The site on this HMA domain-containing protein from Eubacteriales posed a mixed chemical problem. Its strands placed hydrophobic side chains beside small hydroxyl groups, while its loops offered polar backbone and mostly small residues. A binder had to cover the nonpolar patches without leaving buried polar groups short of partners.

Target sequence: MNQMLCSVSGIQNKDQKTQIKNSLNKIEGVGEVGVNLATGTLDIKYNDPATEADIKNCIENTGFKIVYE

The starting binder was a 122-residue nanobody: AVQLQASGGGFVQPGGSLRLSCAASGFTRGIVAMGWFRQAPGKEREFVSYINWYEGITYYEDSVKGRFTISRDNSKNTVYLQMNSLRAEDTATYYCAAVRIDRRYKRIDDYWGQGTQVTVSS

Co-folded model of the target and the binder:
Amino acid sequence: MNQMLCSVSGIQNKDQKTQIKNSLNKIEGVGEVGVNLATGTLDIKYNDPATEADIKNCIENTGFKIVYE
Amino acid sequence: AVQLQASGGGFVQPGGSLRLSCAASGFTRGIVAMGWFRQAPGKEREFVSYINWYEGITYYEDSVKGRFTISRDNSKNTVYLQMNSLRAEDTATYYCAAVRIDRRYKRIDDYWGQGTQVTVSS
């Protein structure tokens, strides 16, 4: 099992938290998606076929910015 | 390791103000947020506020919105909590916290400073 941790800007409310969680959950292989609104952090657990690149692309295409990788 | 030094607590009457400060030192690379928690006697520690390290986005617990303002001084690795319109229920030990992403061990680490006492009493 793989894990990606990052800090993301632009997630300021519950609607945006739900938006990013829903987008990430559509990726085949993504499991748990943790979003902490207070700290702006994401904790994403995934397996094949999902890749780190798939997750990064999804975050950015959803309109958020990874500010610490 | 990250070391956090908090200060600024004291006694104040209801309606008064205090300003807390917290300076981060040591290995601060990877800190993604800093902020404040508080703990009243006999209660669990509760979230007060965070500020995002890179963008300066702030987040507040509902009961302090409009009364507390978190800020940071980029030049000093320091965060501040301006507490206005203080009430008896704000009485607590206030703890500075930092959140760091440890990419090597793939975990999010929490660091805590020593508490500073805030007492709001007539």

Every binding verdict here came from a predicted interface, with structures and outcomes alike computed rather than measured. Numbering is sequential along each chain, not by an antibody scheme.

At the start, the binder's Ala33, Phe47, Tyr50, Tyr59 and Val99 surrounded the target loop from Leu37 to Thr39. Binder Val32, Tyr54, Ile101, Arg103 and Ile108 covered the strands around target Leu5 and Tyr68. A script made each design by substitution in the parent, the best binder so far.

The first design made Glu55Asp in CDR2, where the glutamate had rested against target Ser9 and Val67. The substitution was evaluated for its effect on predicted binding, and the call was favorable. Asp55 gave up Val67 but hydrogen-bonded to target Ser9 and the Gly10 backbone. The shorter side chain probably held its carboxylate at a better distance from these donors. This design became the parent.

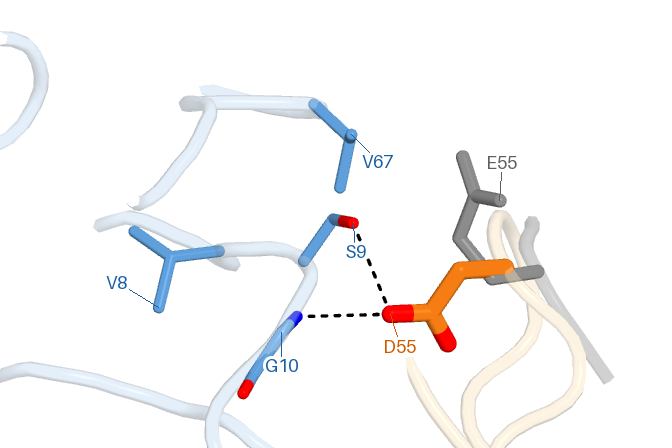
Glu55Asp, with the old side chain in gray, the new one in orange, and target Val8, Ser9, Gly10 and Val67 in blue. In every panel, a dashed line is a polar contact in that particular model; a bond that most other predictions lack is treated as absent in the text.

Design 2 combined Ile57Asn and Tyr59Phe. In the parent, Ile57 lay against target Gly10 and Gln12, and Tyr59 against target Leu37 and Ala38. The predicted effect on affinity was detrimental, and the parent was kept. Phe59 preserved the ring's contacts, whereas Asn57 only grazed target Gln12. Reduced packing or the missing tyrosine hydroxyl could have been responsible.

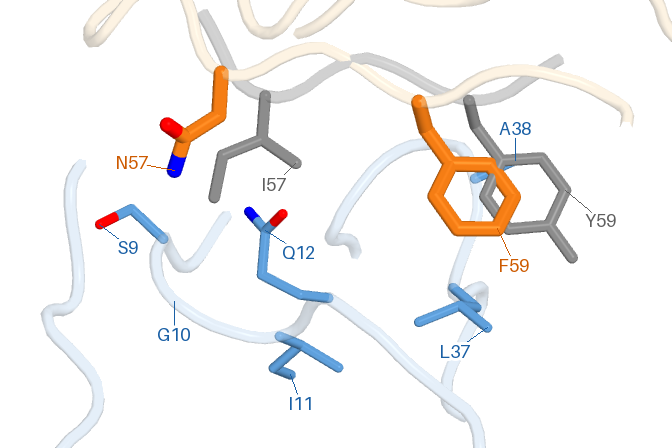
Ile57Asn and Tyr59Phe beside target Ser9 to Gln12, Leu37 and Ala38.

Design 3 made Asn52Arg in CDR2, replacing a hydrogen-bond partner of target Ser7. For this variant, modelled binding persisted about unchanged, and the parent stayed. Arg52 bonded to the backbone of target Ile11 and Leu37 and lay along Ala38, Thr39 and Gly40, while binder Tyr59 bonded to the target Gln12 backbone. Losses may have offset these gains: binder Val32 left target Tyr68, and binder Asp55 lost its bond to target Ser9.

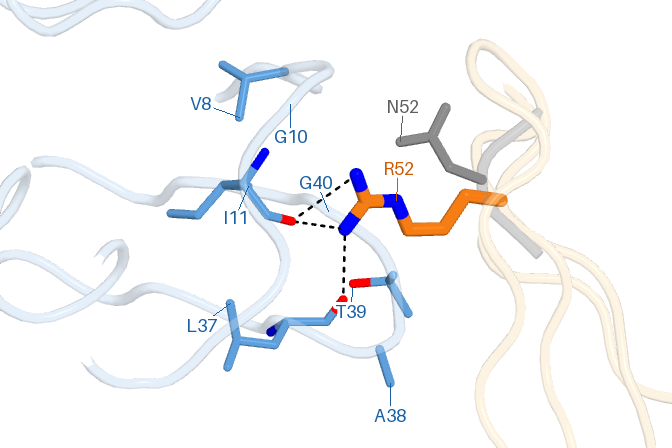
Asn52Arg among target Val8, Gly10, Ile11 and Leu37 to Gly40.

Design 4 paired Asn52Val with Tyr59Asn, changing the residues that bonded to target Ser7 and covered target Leu37 and Ala38. With these substitutions, predicted binding went down sharply, and neither was kept. No reliable bound arrangement emerged. Removing a hydrogen-bonding amide and an aromatic ring together plausibly left CDR2 with too little support.

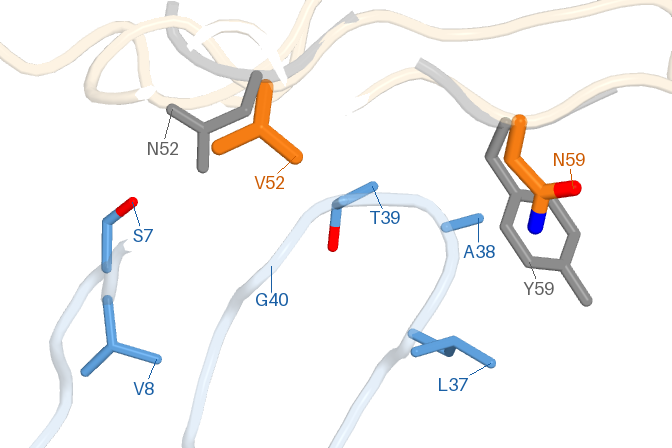
Asn52Val and Tyr59Asn laid onto the parent's pose, near target Ser7, Val8 and Leu37 to Gly40.

Design 5 made Ile57His, at the contact with target Gly10 and Gln12. In the calculations it appeared neutral for binding, and it was not carried forward. His57 leaned on target Gln12 and hydrogen-bonded to it, perhaps an even trade for the lost contact with Gly10.

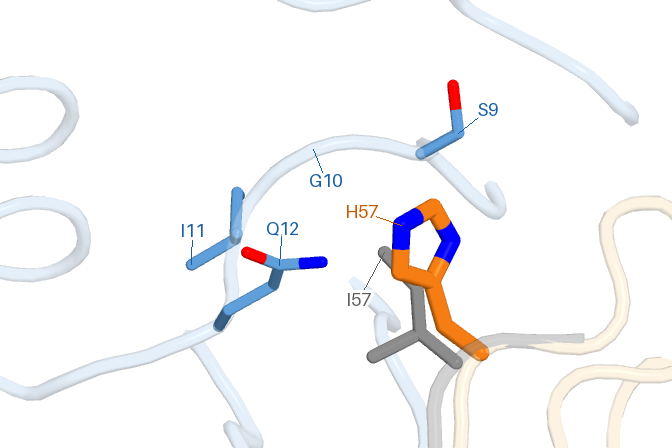
Ile57His beside target Ser9, Gly10, Ile11 and Gln12.

Design 6 introduced Arg107Asn and Ile108Gly in CDR3. Arg107 had only brushed target Leu5, while Ile108 had sat against it. The pair was assessed for predicted binding, and the call was strongly unfavorable, so the parent stood. The binder could not be placed with confidence. Glycine would remove hydrophobic cover from target Leu5 and loosen CDR3, a likely cause, although neither substitution was tested alone.

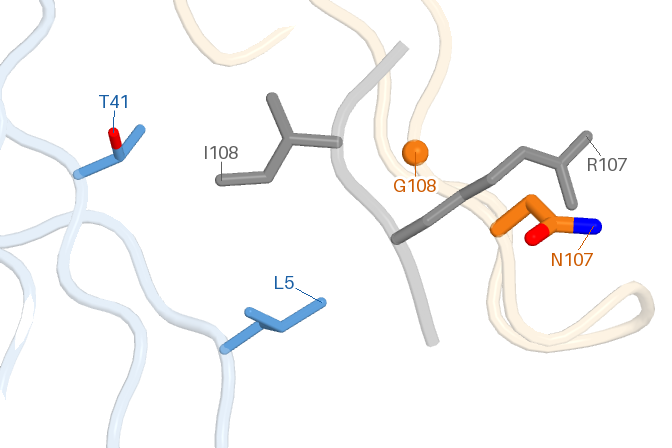
Arg107Asn and Ile108Gly laid onto the parent's pose, with target Leu5 and Thr41.

Design 7 made Ala33Asn in CDR1, where the methyl group had met target Thr39. The expected effect on affinity was detrimental, and alanine was retained. Asn33 kept that contact and bonded to the Thr39 backbone. Binder Tyr50 and Tyr59 also gained bonds to the target backbone, but Tyr59 came off target Leu37 and Ala38, and binder Asp55 shifted its packing from target Ser9 to Val67. The larger side chain seemed to displace packing worth more than the added hydrogen bonds.

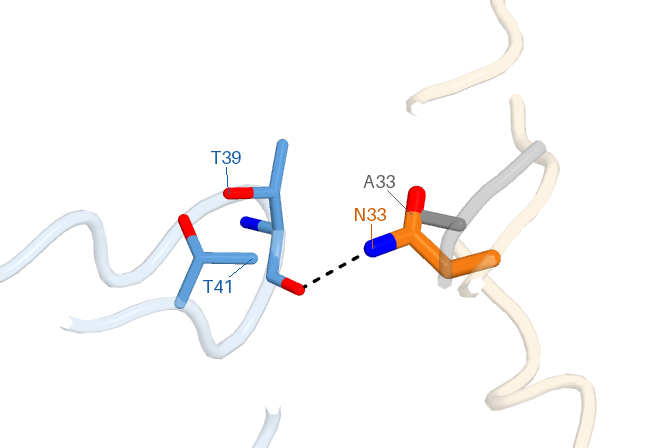
Ala33Asn with target Thr39 and Thr41.

Design 8 brought Asn52Arg and Ile57Asn together. The parent's Asn52 bonded to target Ser7, and its Ile57 touched target Gly10 and Gln12. For this variant, predicted binding improved, and it became the parent. Arg52 again bridged the backbone of target Ile11 and Leu37 and lay over Thr39 and Gly40, while Asn57 skimmed target Ser9 and Gln12.

Arginine's long side chain and several donors suit backbone carbonyls on separate loops, yet it had been neutral alone. This time the losses at binder Val32 and Asp55 did not appear, suggesting that Asn57 let CDR2 accommodate the arginine.

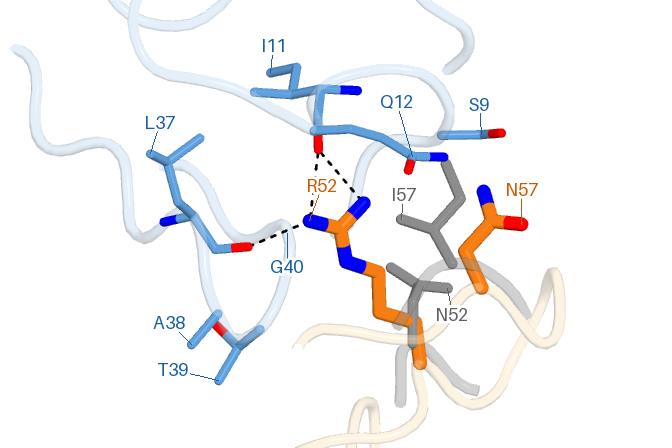
Asn52Arg and Ile57Asn with target Ser9, Ile11, Gln12 and Leu37 to Gly40.

Design 9 combined Gly30Met in CDR1 with Tyr54Leu in CDR2. Gly30 had scarcely reached target Tyr68, whereas Tyr54 had covered target Val67 and Tyr68. Once these were made, modelled binding fell steeply, and both were dropped. Met30 grazed target Glu69, and Leu54 met Val67 and Glu69 but not Tyr68. Binder Lys106 gained packing with target Gln3, but binder Val32 lost target Thr41, and binder Arg103 lost its bond to the target Glu69 backbone. Losing the contact between aromatic rings may have mattered, though methionine could also have strained CDR1.

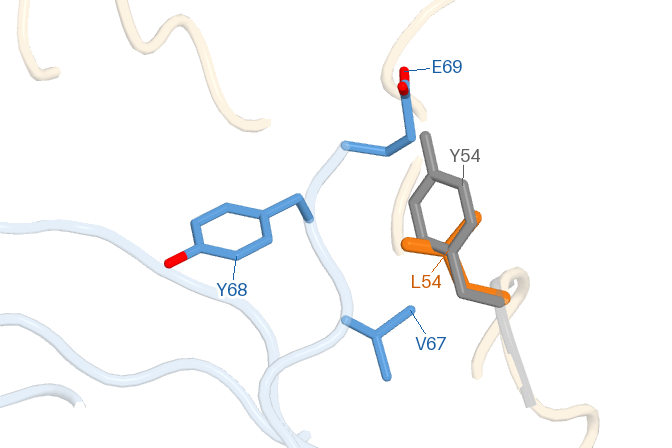
Tyr54Leu against target Val67, Tyr68 and Glu69.

Design 10 made Arg103Phe and Lys106His in CDR3. Arg103 had lain on target Tyr68 and Glu69, bonding to the latter's backbone, and Lys106 had bonded to the target Gln3 backbone. As computed, the pair appeared neutral for binding and was not adopted. Phe103 contacted target Leu5, Tyr68 and Glu69, His106 bonded through its own backbone to target Gln3, and binder Tyr59 reached target Gln12. Extra nonpolar contact may have compensated for the arginine's hydrogen bond.

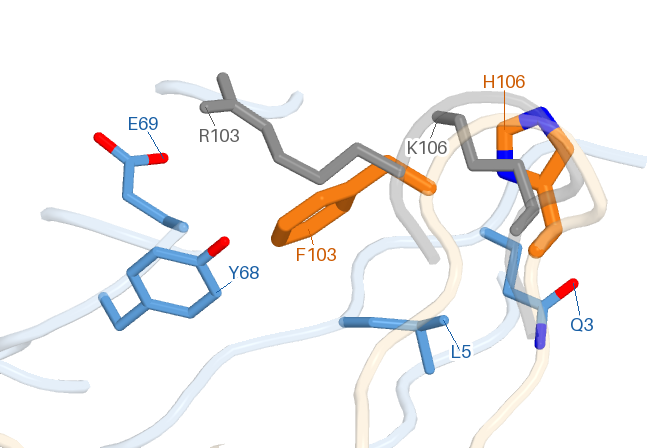
Arg103Phe and Lys106His with target Gln3, Leu5, Tyr68 and Glu69.

Design 11 made Asp102Ser at a CDR3 position with no persistent target contact. On predicted binding the call was neutral, leaving the parent in place. Ser102 came only marginally within reach of target Leu5, consistent with a side chain that contributed little to the interface.

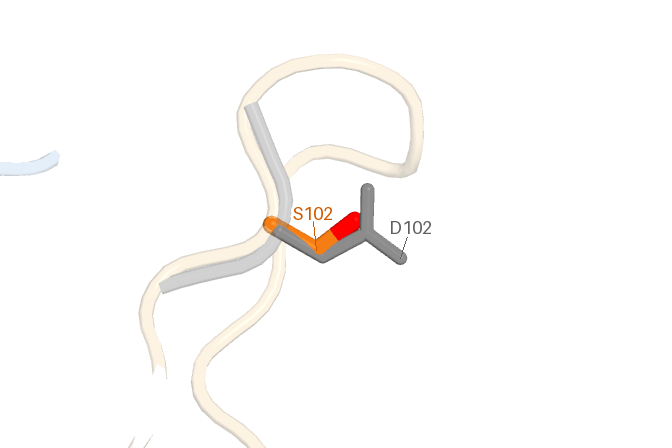
Asp102Ser, with no target residue near enough to draw.

Design 12 made Arg100Glu, reversing the charge of another CDR3 residue that lacked a lasting target contact. The predicted effect on affinity was severely detrimental, and the parent was retained. The complex had no dependable geometry, and the parent's contacts did not explain the result.

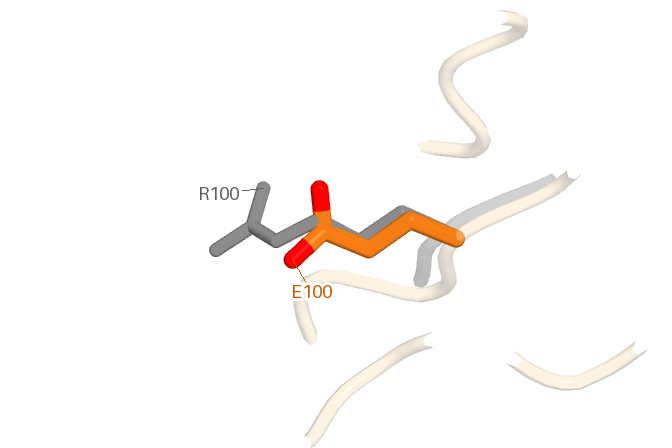
Arg100Glu, with no target residue within drawing distance.

Design 13 paired Asp55Asn with Arg103His. Asp55 had hydrogen-bonded to target Ser9, and Arg103 had engaged target Tyr68 and Glu69. For this variant, expected binding deteriorated, and it was set aside. His103 kept both contacts and the bond to the target Glu69 backbone, but Asn55 lost its bond and only brushed target Ser9. That pointed to the neutral amide as a poorer acceptor than the carboxylate, without isolating it as the cause.

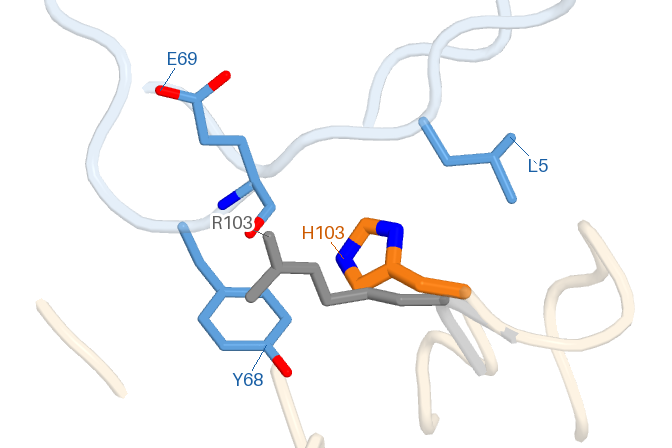
Arg103His with target Leu5, Tyr68 and Glu69.

Design 14 combined Arg100Glu with Arg107Lys. Arg100 had no regular target partner, and Arg107 lay at the fringe of target Leu5. With both substitutions made, predicted binding went up, and this design became the parent. Glu100 still had no regular partner, Lys107 remained marginal to target Leu5, and binder Val32 lost its contact with target Thr41. The contacts did not account for the gain. Because Arg100Glu alone had fared so poorly, its effect appeared to depend on binder position 107.

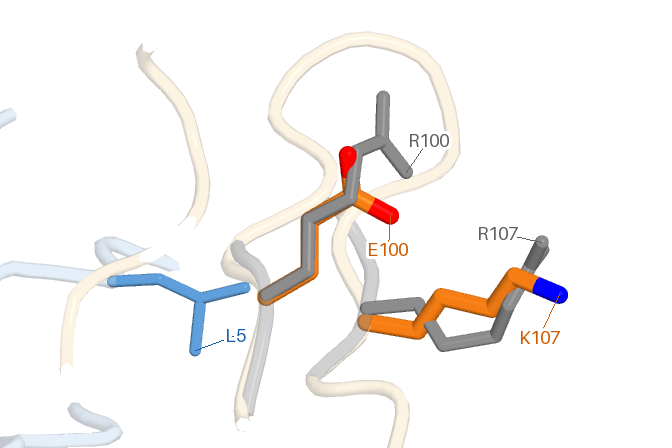
Arg100Glu and Arg107Lys with target Leu5.

Design 15 made Ile108Leu and Asp109Val in CDR3. Ile108 had rested on target Leu5, and Asp109 had made no consistent target contact. In the predictions, the pair appeared to compromise binding, so the parent remained. Leu108 still met target Leu5 and Val109 found no stable partner, but binder Val32 lost target Tyr68 and binder Asp55 lost its bond to target Ser9. These distant losses suggested a shift in how the whole binder sat.

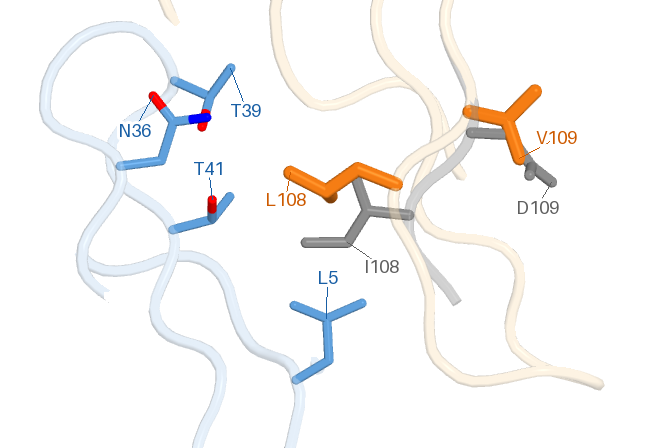
Ile108Leu and Asp109Val with target Leu5, Asn36, Thr39 and Thr41.

Design 16 joined Asp102Ser, at a position without sustained target contact, to Ile108Leu, at the contact with target Leu5. Evaluated for predicted binding, the pair was called neutral and was not kept. Ser102 stayed unengaged, and Leu108 touched target Leu5 and Thr41. Leucine therefore seemed tolerable, making Asp109Val the likelier liability in the preceding design.

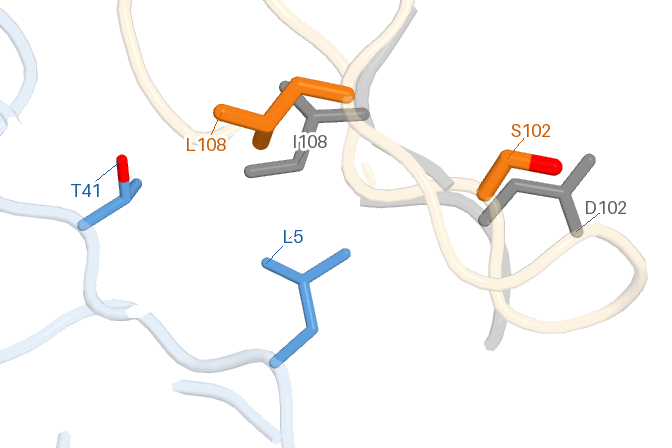
Asp102Ser and Ile108Leu with target Leu5 and Thr41.

The best binder overall was design 14, carrying Asn52Arg, Glu55Asp, Ile57Asn, Arg100Glu and Arg107Lys. Its predicted binding was far better than that of the start, and its interface was modelled with moderate confidence.

Its sequence: AVQLQASGGGFVQPGGSLRLSCAASGFTRGIVAMGWFRQAPGKEREFVSYIRWYDGNTYYEDSVKGRFTISRDNSKNTVYLQMNSLRAEDTATYYCAAVEIDRRYKKIDDYWGQGTQVTVSS

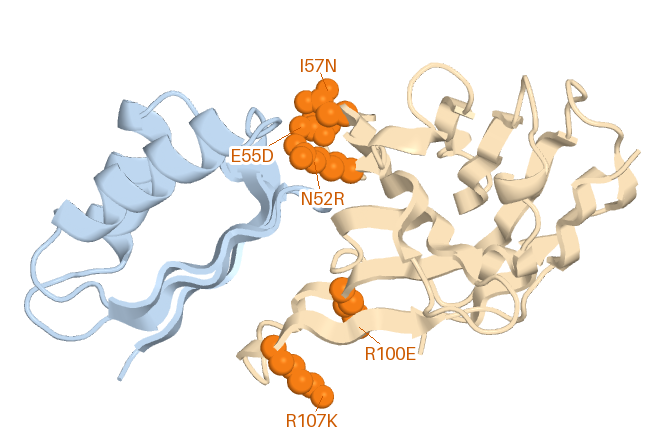
The whole complex, with the target in pale blue, the binder in pale orange and the side chains that differ from the start as orange spheres.

Against this target, the predictions favored well-placed polar groups in CDR2: a short carboxylate at binder position 55 for target Ser9, and arginine at 52, accompanied by asparagine at 57, for the backbone of target Ile11 and Leu37. Around target Leu37 to Thr39, they favored a small residue at binder position 33 and probably an aromatic ring at 59. Binder Phe47, Tyr50 and Val99 completed that cover but were never varied.

Over target Leu5, Val67 and Tyr68, the favored designs kept binder Tyr54, a branched hydrophobic residue at 108, and the unvaried Val32 and Ile101. Binder position 102 accepted serine, and 103 accepted phenylalanine alongside His106. Binder Glu100 was favored only with Lys107.

The predictions argued against asparagine at binder position 33 and against Glu100 alone. Less certainly, since the evidence came from paired substitutions, they also argued against removing the binder's rings at 54 and 59, its side chain at 108, or its carboxylates at 55 and 109. New hydrogen bonds tended to be favored when the rest of the interface kept its contacts.